# Editing an antibody Fv against a bacterial H-type lectin domain

The target was a bacterial H-type lectin domain-containing protein, possibly just one domain of it. Its site combined several strands with two loops. All structures and outcomes here came from modelling, with nothing measured experimentally.

Target: MVSLGGVWGNHAGGWVELVSRIETGSKSIMFGGSNVYAYTISFGREFTSPPVVVASMGTAAGGTTQIDVKAYNITTKDFGLAFITNDGSKPNGVPAIANWIAVG

Starting Fv: VH: QVQLVESGGGVVQPGRSLRLSCAASGFIENELYMHWVRQAPGKGLEWVAVMQVVGGSTDYVDSVKGRFTISRDNSKNTLYLQMNRLRAEDTAVYYCAREFNDDDDDDLNKPPPLDEVWGQGTTVTVSS VL: DIQMTQSPSSLSASVGDRVTITCRASQGINSDLGWYQQKPGKAPKRLIYAASRLQSGVPSRFSGSGSGTEFTLTISSVQPEDFVTYYCLQDYKSPYTFGGGTKVEIK

Folding the sequences together gives this model.
């Protein structure tokens, strides 16, 4: 059973909220002169407490460079999302896409 | 615009320690790198230390490895340089610099611009 | 360590002249080179990063070119405020290294 504002389950004969809300999103960037780029991602609605955020690299167009993605500095309103090359190289003109999920 | 202010410089004897601070006037969004750079009197610029903001990796110029440590506080508003076993050749003006990228929403054809802000420097003099 | 050889160490120019400063790297550094300006008694200011990308707010008379081992900063028409010192910096591999600097003097 899932509501728009959360995930609920029946536990010991009563309903309890397992997850209050899920948000998802993606971020697309272009590398050009740095081996790292960082962004602030705002949630569509503020969570009541900082959610768990997991981010993963999607497909990078046109590149073979291994790019890591990290979520950091997670608050009720936003989180940091960083794209980092694994080898320290500074790609130029290389797009990258990250996908993320926030679970509160 | 964010301003950086270094402090903690002074006159000390060789072998002593100092801790430099670099305070930012506000939060720096999208910060990538933090640096210490020094300039001996009448000389050129020398890079000293770097910290990558995400991940926390650090590196140093060989002449200060094992003696200097770059770090930051819990708020991430202040950068430090702990300088131990100071030598005469460490005499310099010390600058902090912080690099970040602008948000360049929705333009996949252009990389976000990079920006870099510097403090005004703090002077360290190591003399007998 | 990567050595950066900057030339000339000084030069003289008149207002309106074209000024060219060169940096050579001891090994290939792709385009991982910045150009910095420093006025006396002041902190450095980055003019150019990634060899050719102009920093926001920097006048368009400044341009950078080069890749690999040889790099050039050009001031197309020198202005009175440009008679200061310039440095290149490689940020390809730590320890990062500055060139020795070029002082641009009024003729």
């Amino acid at each position: 059973m899932v509501s728009l504002g959360g995930v609920w389950g029946n536990h010991a004969g009563g309903w309890v909220e397992l997850v209050s809300r899920i948000e998802t999103g993606s971020k697309s960037i272009m590398f050009g002169g740095s081996n790292v780029y960082a962004y602030t991602i705002s949630f569509g609605r503020e969570f009541t407490s900082p959610p768990v955020v997991v981010a993963s690299m999607g497909t990078a167009a046109g590149g073979t460079t291994q790019i890591d993605v990290k979520a950091y500095n997670i608050t009720t309103k936003d989180f940091g999302l960083a794209f980092i090359t694994n080898d320290g190289s500074k790609p130029n003109g290389v797009p990258a896409i990250a996908n993320w999920i926030a679970v509160g | 615009q964010v301003q950086l202010v270094e402090s903690g410089g002074g006159v000390v004897q060789p072998g002593r320690s100092l801790r430099l601070s670099c305070a930012a006037s506000g939060f720096i969004e999208n910060e990538l790198y933090m640096h210490w750079v020094r300039q001996a009197p009448g000389k050129g610029l020398e890079w000293v230390a770097v910290m990558q903001v995400v991940g926390g990796s650090t590196d140093y110029v060989d002449s200060v490895k094992g003696r200097f440590t770059i770090s930051r506080d819990n708020s991430k508003n202040t950068l430090y340089l702990q300088m131990n076993r100071l030598r005469a050749e460490d005499t310099a003006v010390y600058y902090c610099a912080r690099e970040f990228n602008d948000d360049d929403d929705d333009d996949l054809n252009k990389p976000p611009p990079l920006d870099e802000v510097w403090g005004q420097g703090t002077t360290v003099t190591v003399s007998s | 360590d990567i050595q950066m050889t900057q030339s000339p160490s000084s030069l003289s120019a008149s207002v309106g002249d074209r000024v060219t400063i060169t940096c050579r790297a001891s090994q290939g550094i792709n385009s991982d080179l910045g150009w910095y300006q420093q006025k006396p008694g002041k902190a450095p200011k980055r003019l150019i990063y990634a060899a050719s990308r102009l920093q926001s707010g920097v006048p368009s008379r400044f341009s950078g070119s080069g890749s690999g081992t040889e790099f050039t900063l050009t001031i197309s028409s020198v202005q009175p405020e440009d008679f200061v010192t310039y440095y290149c910096l490689q940020d390809y591999k730590s320890p990062y290294t500055f060139g020795g600097g070029t002082k641009v003097e009024i003729k």

Numbering ran sequentially along each chain. The heavy chain initially lay along target Val36 to Thr40, with CDR-H3 also reaching Met30 to Gly32, while the light chain met target Gly32, Lys90 and Asn92. Each mutant was built on, and compared with, the best design so far, the incumbent.

## Mutant 1

Computed for heavy-chain Asn101 to Gly, Pro111 to Val and Leu114 to Phe: much weaker binding. In CDR-H3, Asn101 had hydrogen-bonded to the target's Ala38 backbone, Pro111 had rested on Met30 to Gly32, and Leu114 on Ser34 and Tyr37. No reliable pose emerged, leaving the culprit unclear.

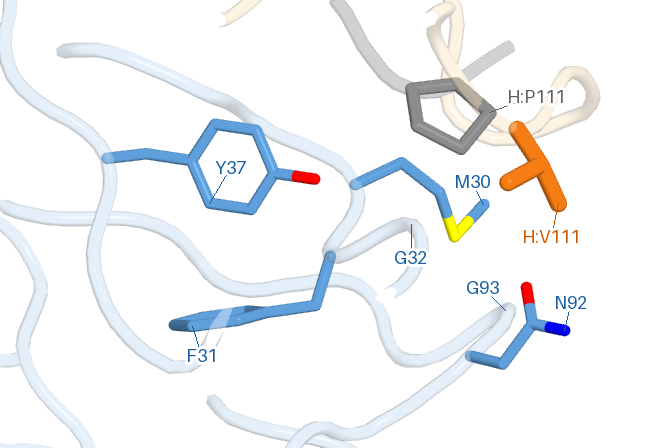
Heavy-chain Pro111 to Val near target Met30 to Gly32, with the old side chain gray, the new orange and target residues blue. In every panel, a dashed line is a polar contact in that particular model; the text counts only contacts that most of the models share.

## Mutant 2

Heavy-chain Asp104 to Pro and Asp115 to His, with light-chain Asn30 to Arg, made for a better predicted binder. None of these positions had held a steady contact. Now Pro104 packed against target Tyr39, and Arg30 in CDR-L1 hydrogen-bonded to the Asp87 and Gly88 backbone, plausibly thanks to its reach. His115 made no lasting contact. All three edits entered the incumbent.

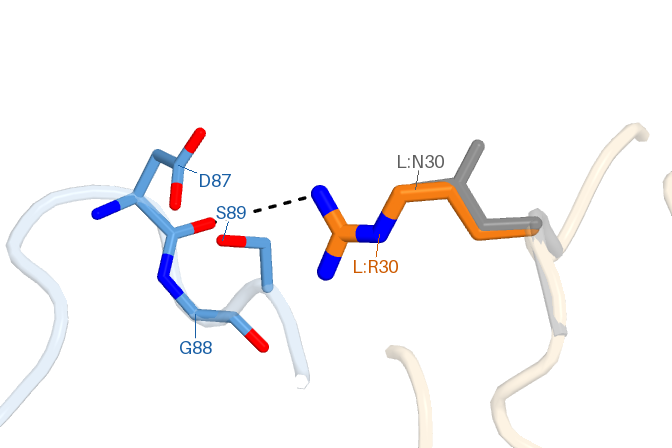
Light-chain Asn30 to Arg near target Asp87 to Ser89, with the old binder overlaid on the new pose.

## Mutant 3

With heavy-chain Glu29 to Leu, Asp107 to Asn and Pro112 to Arg, the modelled interface bound far worse. Glu29 had touched target Thr40, Asp107 nothing consistently, and Pro112 had nestled against Ile29, Tyr37 and Tyr39. Losing that ring-on-ring packing may have mattered, but the pose was too uncertain to tell.

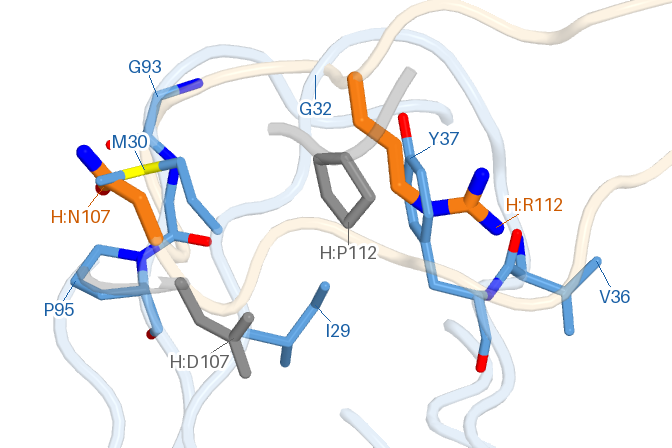
Heavy-chain Pro112 to Arg and Asp107 to Asn, overlaid on the earlier pose near target Ile29 and Tyr37.

## Mutant 4

Computed for heavy-chain Asn101 to Gln and Pro111 to Tyr, plus light-chain Asp32 to Asn: much weaker binding. Gln101 kept the backbone bond to target Ala38, but Tyr111 lost Phe31. Neutral Asn32 traded the Lys90 salt bridge for backbone hydrogen bonds, and heavy-chain Asn30 loosened its hold on Ala38 to Thr40.

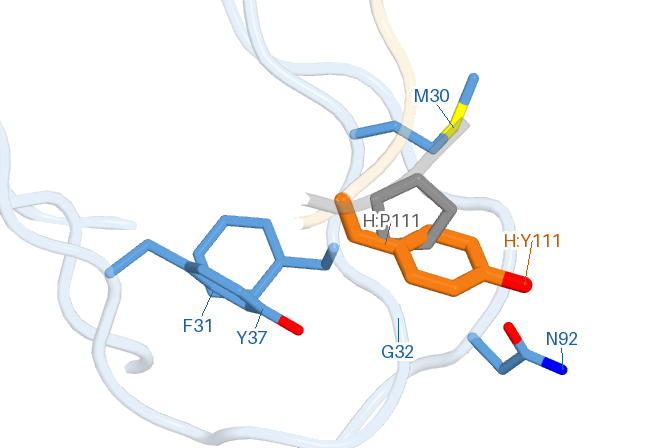
Heavy-chain Pro111 to Tyr beside target Met30 to Gly32.

## Mutant 5

Heavy-chain Asn30 to Met, Val54 to Tyr and Lys110 to Phe made for a far worse predicted binder. In CDR-H1, Met30 still packed on target Ala38 to Thr40, but without the amide's hydrogen bonds. Tyr54 retained Tyr72, Ala82 and Ile84, while Phe110 lost a marginal contact with target Met30. The light-chain Asp32 salt bridge also disappeared.

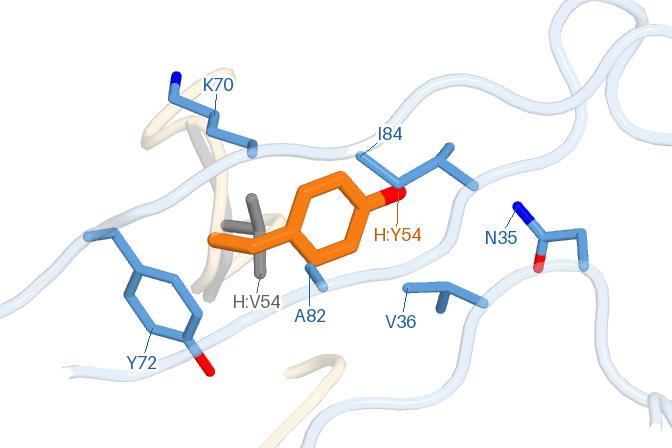
Heavy-chain Val54 to Tyr among target Val36, Tyr72, Ala82 and Ile84.

## Mutant 6

With heavy-chain Glu29 to Gln, Asn30 to Trp and Leu114 to Tyr, the modelled interface bound far worse. Gln29 gained a hydrogen bond to target Thr40, and Tyr114 stayed on Ser34. Trp30 spread as far as Tyr72 and Gly80 but gave up the backbone bonds, suggesting that extra surface was a poor substitute.

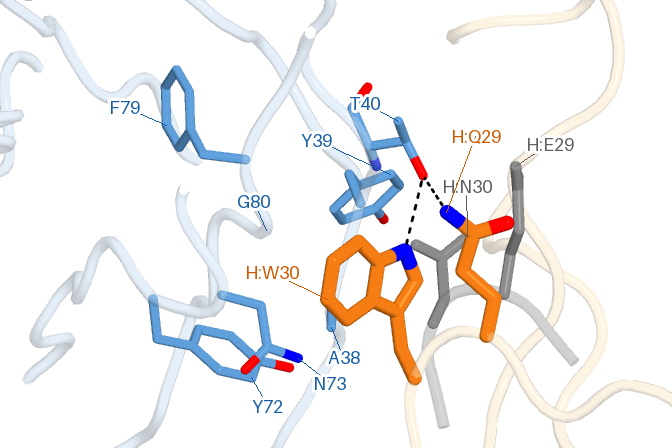
Heavy-chain Asn30 to Trp and Glu29 to Gln near target Ala38 to Thr40 and Tyr72.

## Mutant 7

Computed for heavy-chain Asn30 to Met and Leu114 to Thr, plus light-chain Arg30 to Glu: much weaker binding. Methionine again offered packing without hydrogen bonds, and Thr114 exchanged target Ser34 for Tyr37. Glu30 lost its hold on Asp87 and Gly88, perhaps through charge repulsion, and light-chain Asp32 lost its salt bridge.

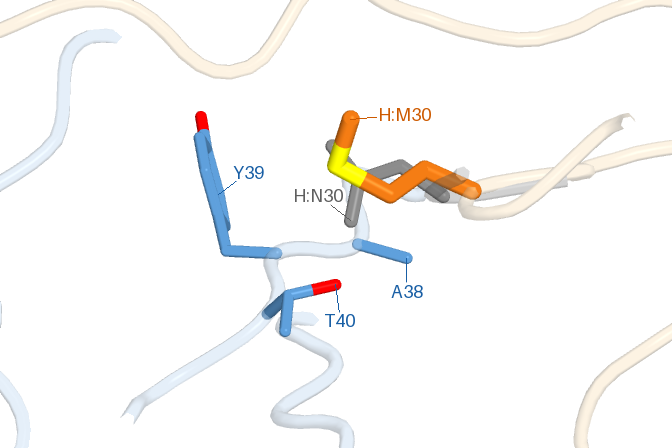
Heavy-chain Asn30 to Met against target Ala38 to Thr40.

## Mutant 8

Heavy-chain Glu29 to Lys, Gly55 to Leu and Glu116 to Ile made for a better predicted binder. Lys29 kept the target Thr40 contact, and position 116 remained unengaged. In CDR-H2, Leu55 reached Lys70 and Ile84 where glycine had made no steady contact. That hydrophobic packing was a plausible but unisolated cause. All three edits joined the incumbent, though light-chain Arg30 lost its Asp87 bond.

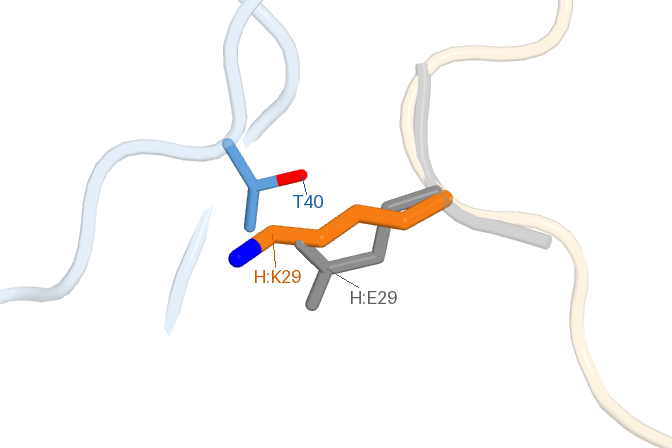
Heavy-chain Glu29 to Lys beside target Thr40.

## Mutant 9

With heavy-chain Leu108 to Ile and Pro111 to Gly, plus light-chain Tyr49 to Ile, the modelled interface bound worse. Ile108 left target Ser28, and Gly111, lacking the ring, only grazed Met30 to Gly32. Framework position 49 stayed peripheral, while nearby light-chain Arg53 lost its bond to target Asn92.

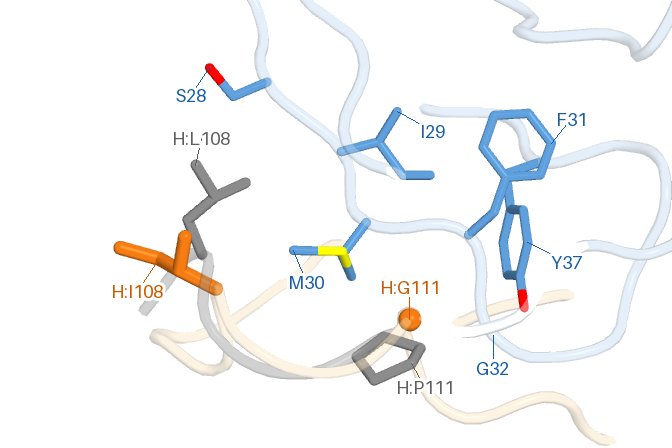
Heavy-chain Pro111 to Gly and Leu108 to Ile along target Ser28 to Gly32.

## Mutant 10

Computed for heavy-chain Val54 to Glu and Lys110 to His, plus light-chain Asp32 to Gln: weaker binding. The pose shifted, and Glu54 left target Tyr72, Ala82 and Ile84 for Val36 and Ala38, perhaps because that hydrophobic patch disfavored charge. Gln32 still touched Lys90 but could not form the salt bridge. His110 stayed marginal.

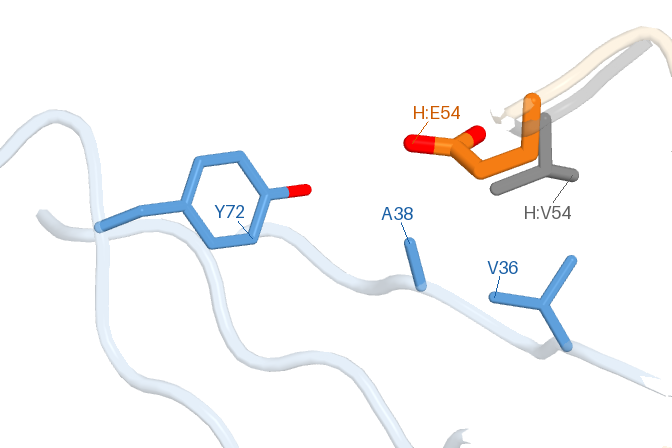
Heavy-chain Val54 to Glu near target Val36, Ala38 and Tyr72, with the old binder overlaid on the new pose.

## Mutant 11

Heavy-chain Leu32 to Phe, with light-chain Asp32 to Trp and Arg53 to Asn, made for a far worse predicted binder. Phe32 kept target Val36 but lost Tyr37. Trp32 covered Gly88 to Lys90 at the expense of the salt bridge. In CDR-L2, Asn53 seemed too short to keep arginine's hydrogen bonds to Gly32 and Asn92.

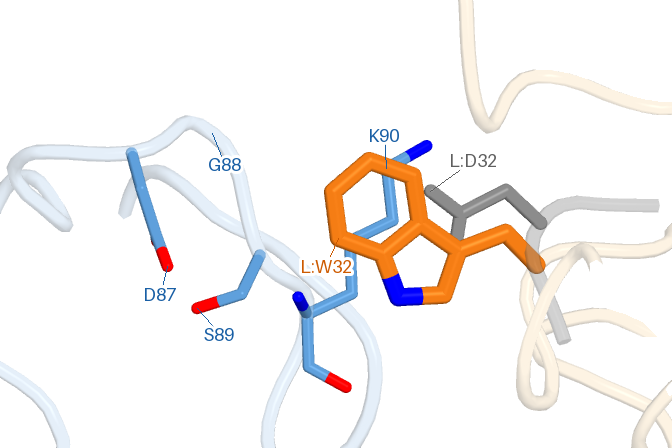
Light-chain Asp32 to Trp beside target Asp87 to Lys90.

## Mutant 12

With heavy-chain Leu32 to Trp, plus light-chain Arg53 to Gln and Asp91 to Glu, the modelled interface bound worse. This aromatic also lost target Tyr37, and Gln53 dropped arginine's hydrogen bonds. In CDR-L3, Glu91 preserved the Lys90 salt bridge but not the accompanying backbone bond.

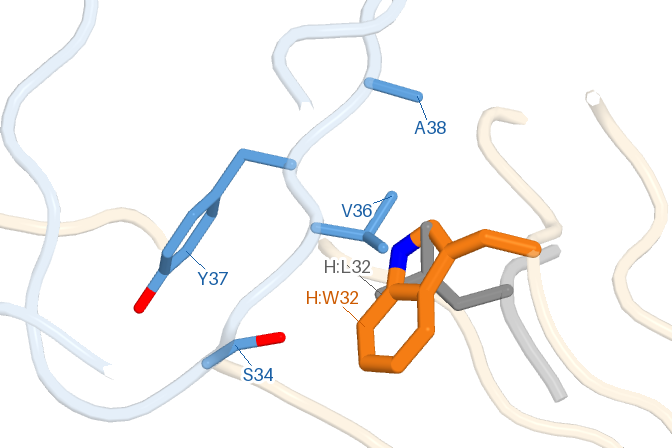
Heavy-chain Leu32 to Trp near target Val36 and Tyr37.

## Mutant 13

Computed for heavy-chain Asn101 to Asp, Asp103 to Ile and Pro111 to Ser: much weaker binding. No dependable pose was found. Asn101 and Asp103 had bonded to the target backbone at Ala38 and Thr40. Aspartate lacked the amide's donor and isoleucine any polar group, so both bonds may have suffered, along with Pro111's packing.

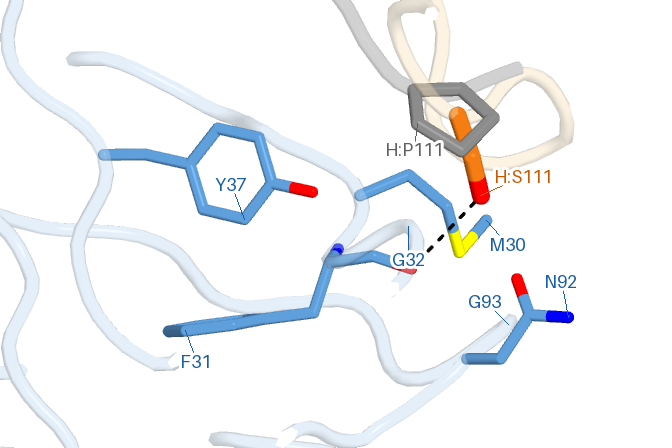
Heavy-chain Pro111 to Ser near target Met30 to Gly32.

## Mutant 14

Heavy-chain Gln52 to Thr, Asn101 to Leu and Pro111 to Phe made for a far worse predicted binder. Gln52 had only brushed target Val36 and Ile84. Losing Asn101's polar side chain or Pro111's compact ring seemed likelier to matter, though the model settled on no convincing pose.

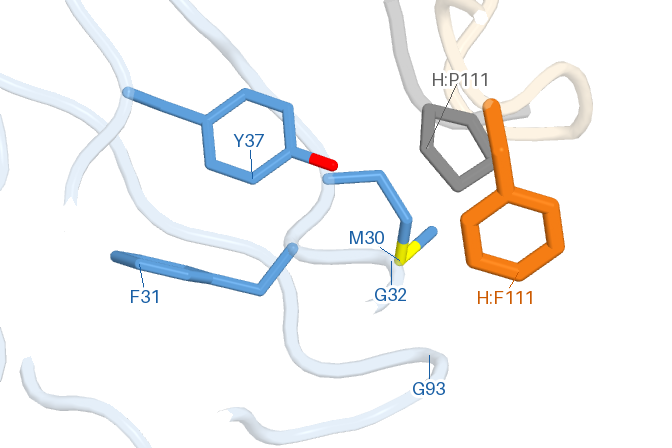
Heavy-chain Pro111 to Phe near target Met30 to Gly32 and Tyr37.

## Mutant 15

With heavy-chain Asn30 to Lys, Tyr33 to Phe and Pro111 to Arg, the modelled interface bound far worse. Lys30 still bonded to target Thr40 but no longer to the backbone. Without a hydroxyl, Phe33 lost its bond to Asn35. Arg111 lost Phe31 and bonded to Asn92, which light-chain Arg53 relinquished.

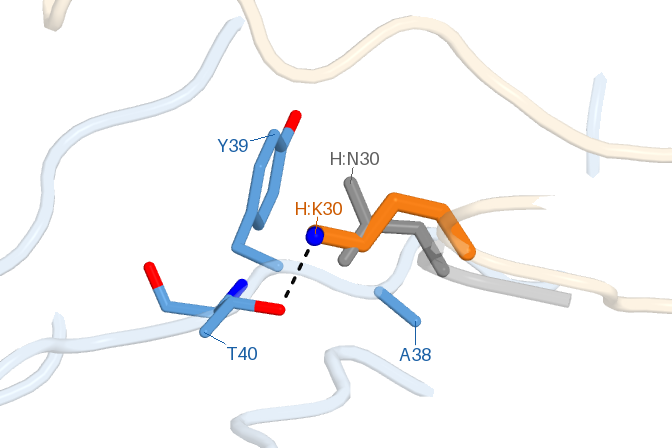
Heavy-chain Asn30 to Lys against target Ala38 to Thr40.

## Mutant 16

Computed for heavy-chain Lys29 to Leu, Pro111 to Leu and Pro112 to Gly: much weaker binding. Lys29 had touched target Thr40, and the prolines had covered Met30 to Gly32, Tyr37 and Tyr39. Removing both may have slackened CDR-H3, but there was no trustworthy pose to inspect.

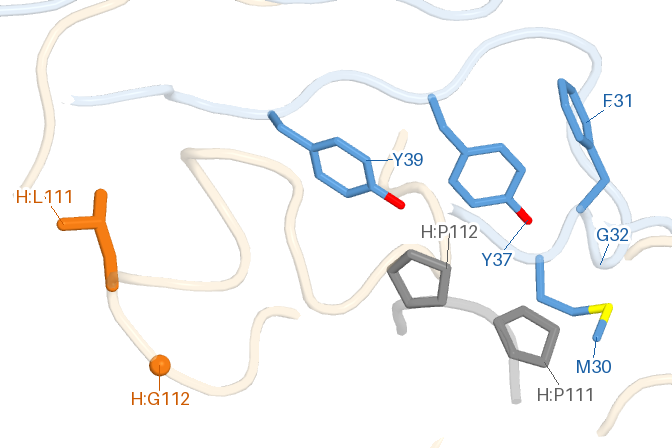
Heavy-chain Pro111 to Leu and Pro112 to Gly, overlaid on the earlier pose near target Phe31, Tyr37 and Tyr39.

## What the predictions favored

Mutant 8 was the overall best, with a confidently modelled interface and far better predicted binding than the start. It carried heavy-chain Lys29, Leu55, Pro104, His115 and Ile116, and light-chain Arg30, which ended up packed on target Ser89.

Final Fv: VH: QVQLVESGGGVVQPGRSLRLSCAASGFIKNELYMHWVRQAPGKGLEWVAVMQVVLGSTDYVDSVKGRFTISRDNSKNTLYLQMNRLRAEDTAVYYCAREFNDDPDDDLNKPPPLHIVWGQGTTVTVSS VL: DIQMTQSPSSLSASVGDRVTITCRASQGIRSDLGWYQQKPGKAPKRLIYAASRLQSGVPSRFSGSGSGTEFTLTISSVQPEDFVTYYCLQDYKSPYTFGGGTKVEIK

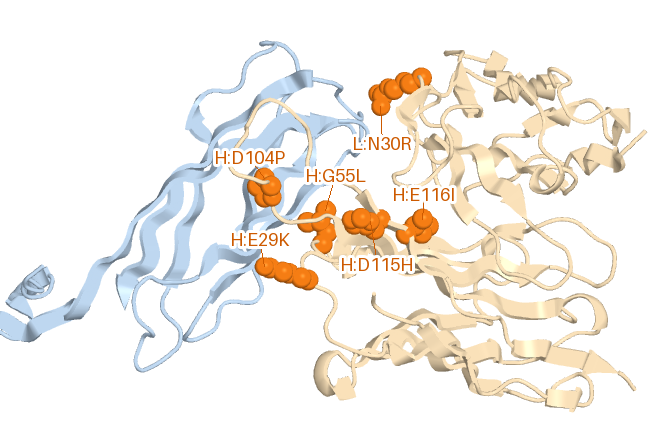
The final complex, target pale blue and binder pale orange, with side chains that differ from the start as orange spheres.

Because edits always came in groups, individual preferences remained inferences. Along target Ala38 to Thr40, the predictions favored short polar side chains bonding to the backbone: heavy-chain Asn30, Asn101 and Asp103. Heavy-chain Pro104, Pro111 and Pro112 suited the surface around Phe31, Tyr37 and Tyr39, as did Leu32 and Tyr33 around Val36. Aliphatic heavy-chain Val54 and Leu55 suited the Ile84 patch. On the light chain, the predictions favored acidic Asp32 and Asp91 at target Lys90, and long Arg53 reaching Gly32 and Asn92.

They argued against replacing heavy-chain Pro111 or Pro112, putting charge at heavy-chain 54, neutralizing light-chain Asp32, or trading backbone hydrogen bonds for bulk.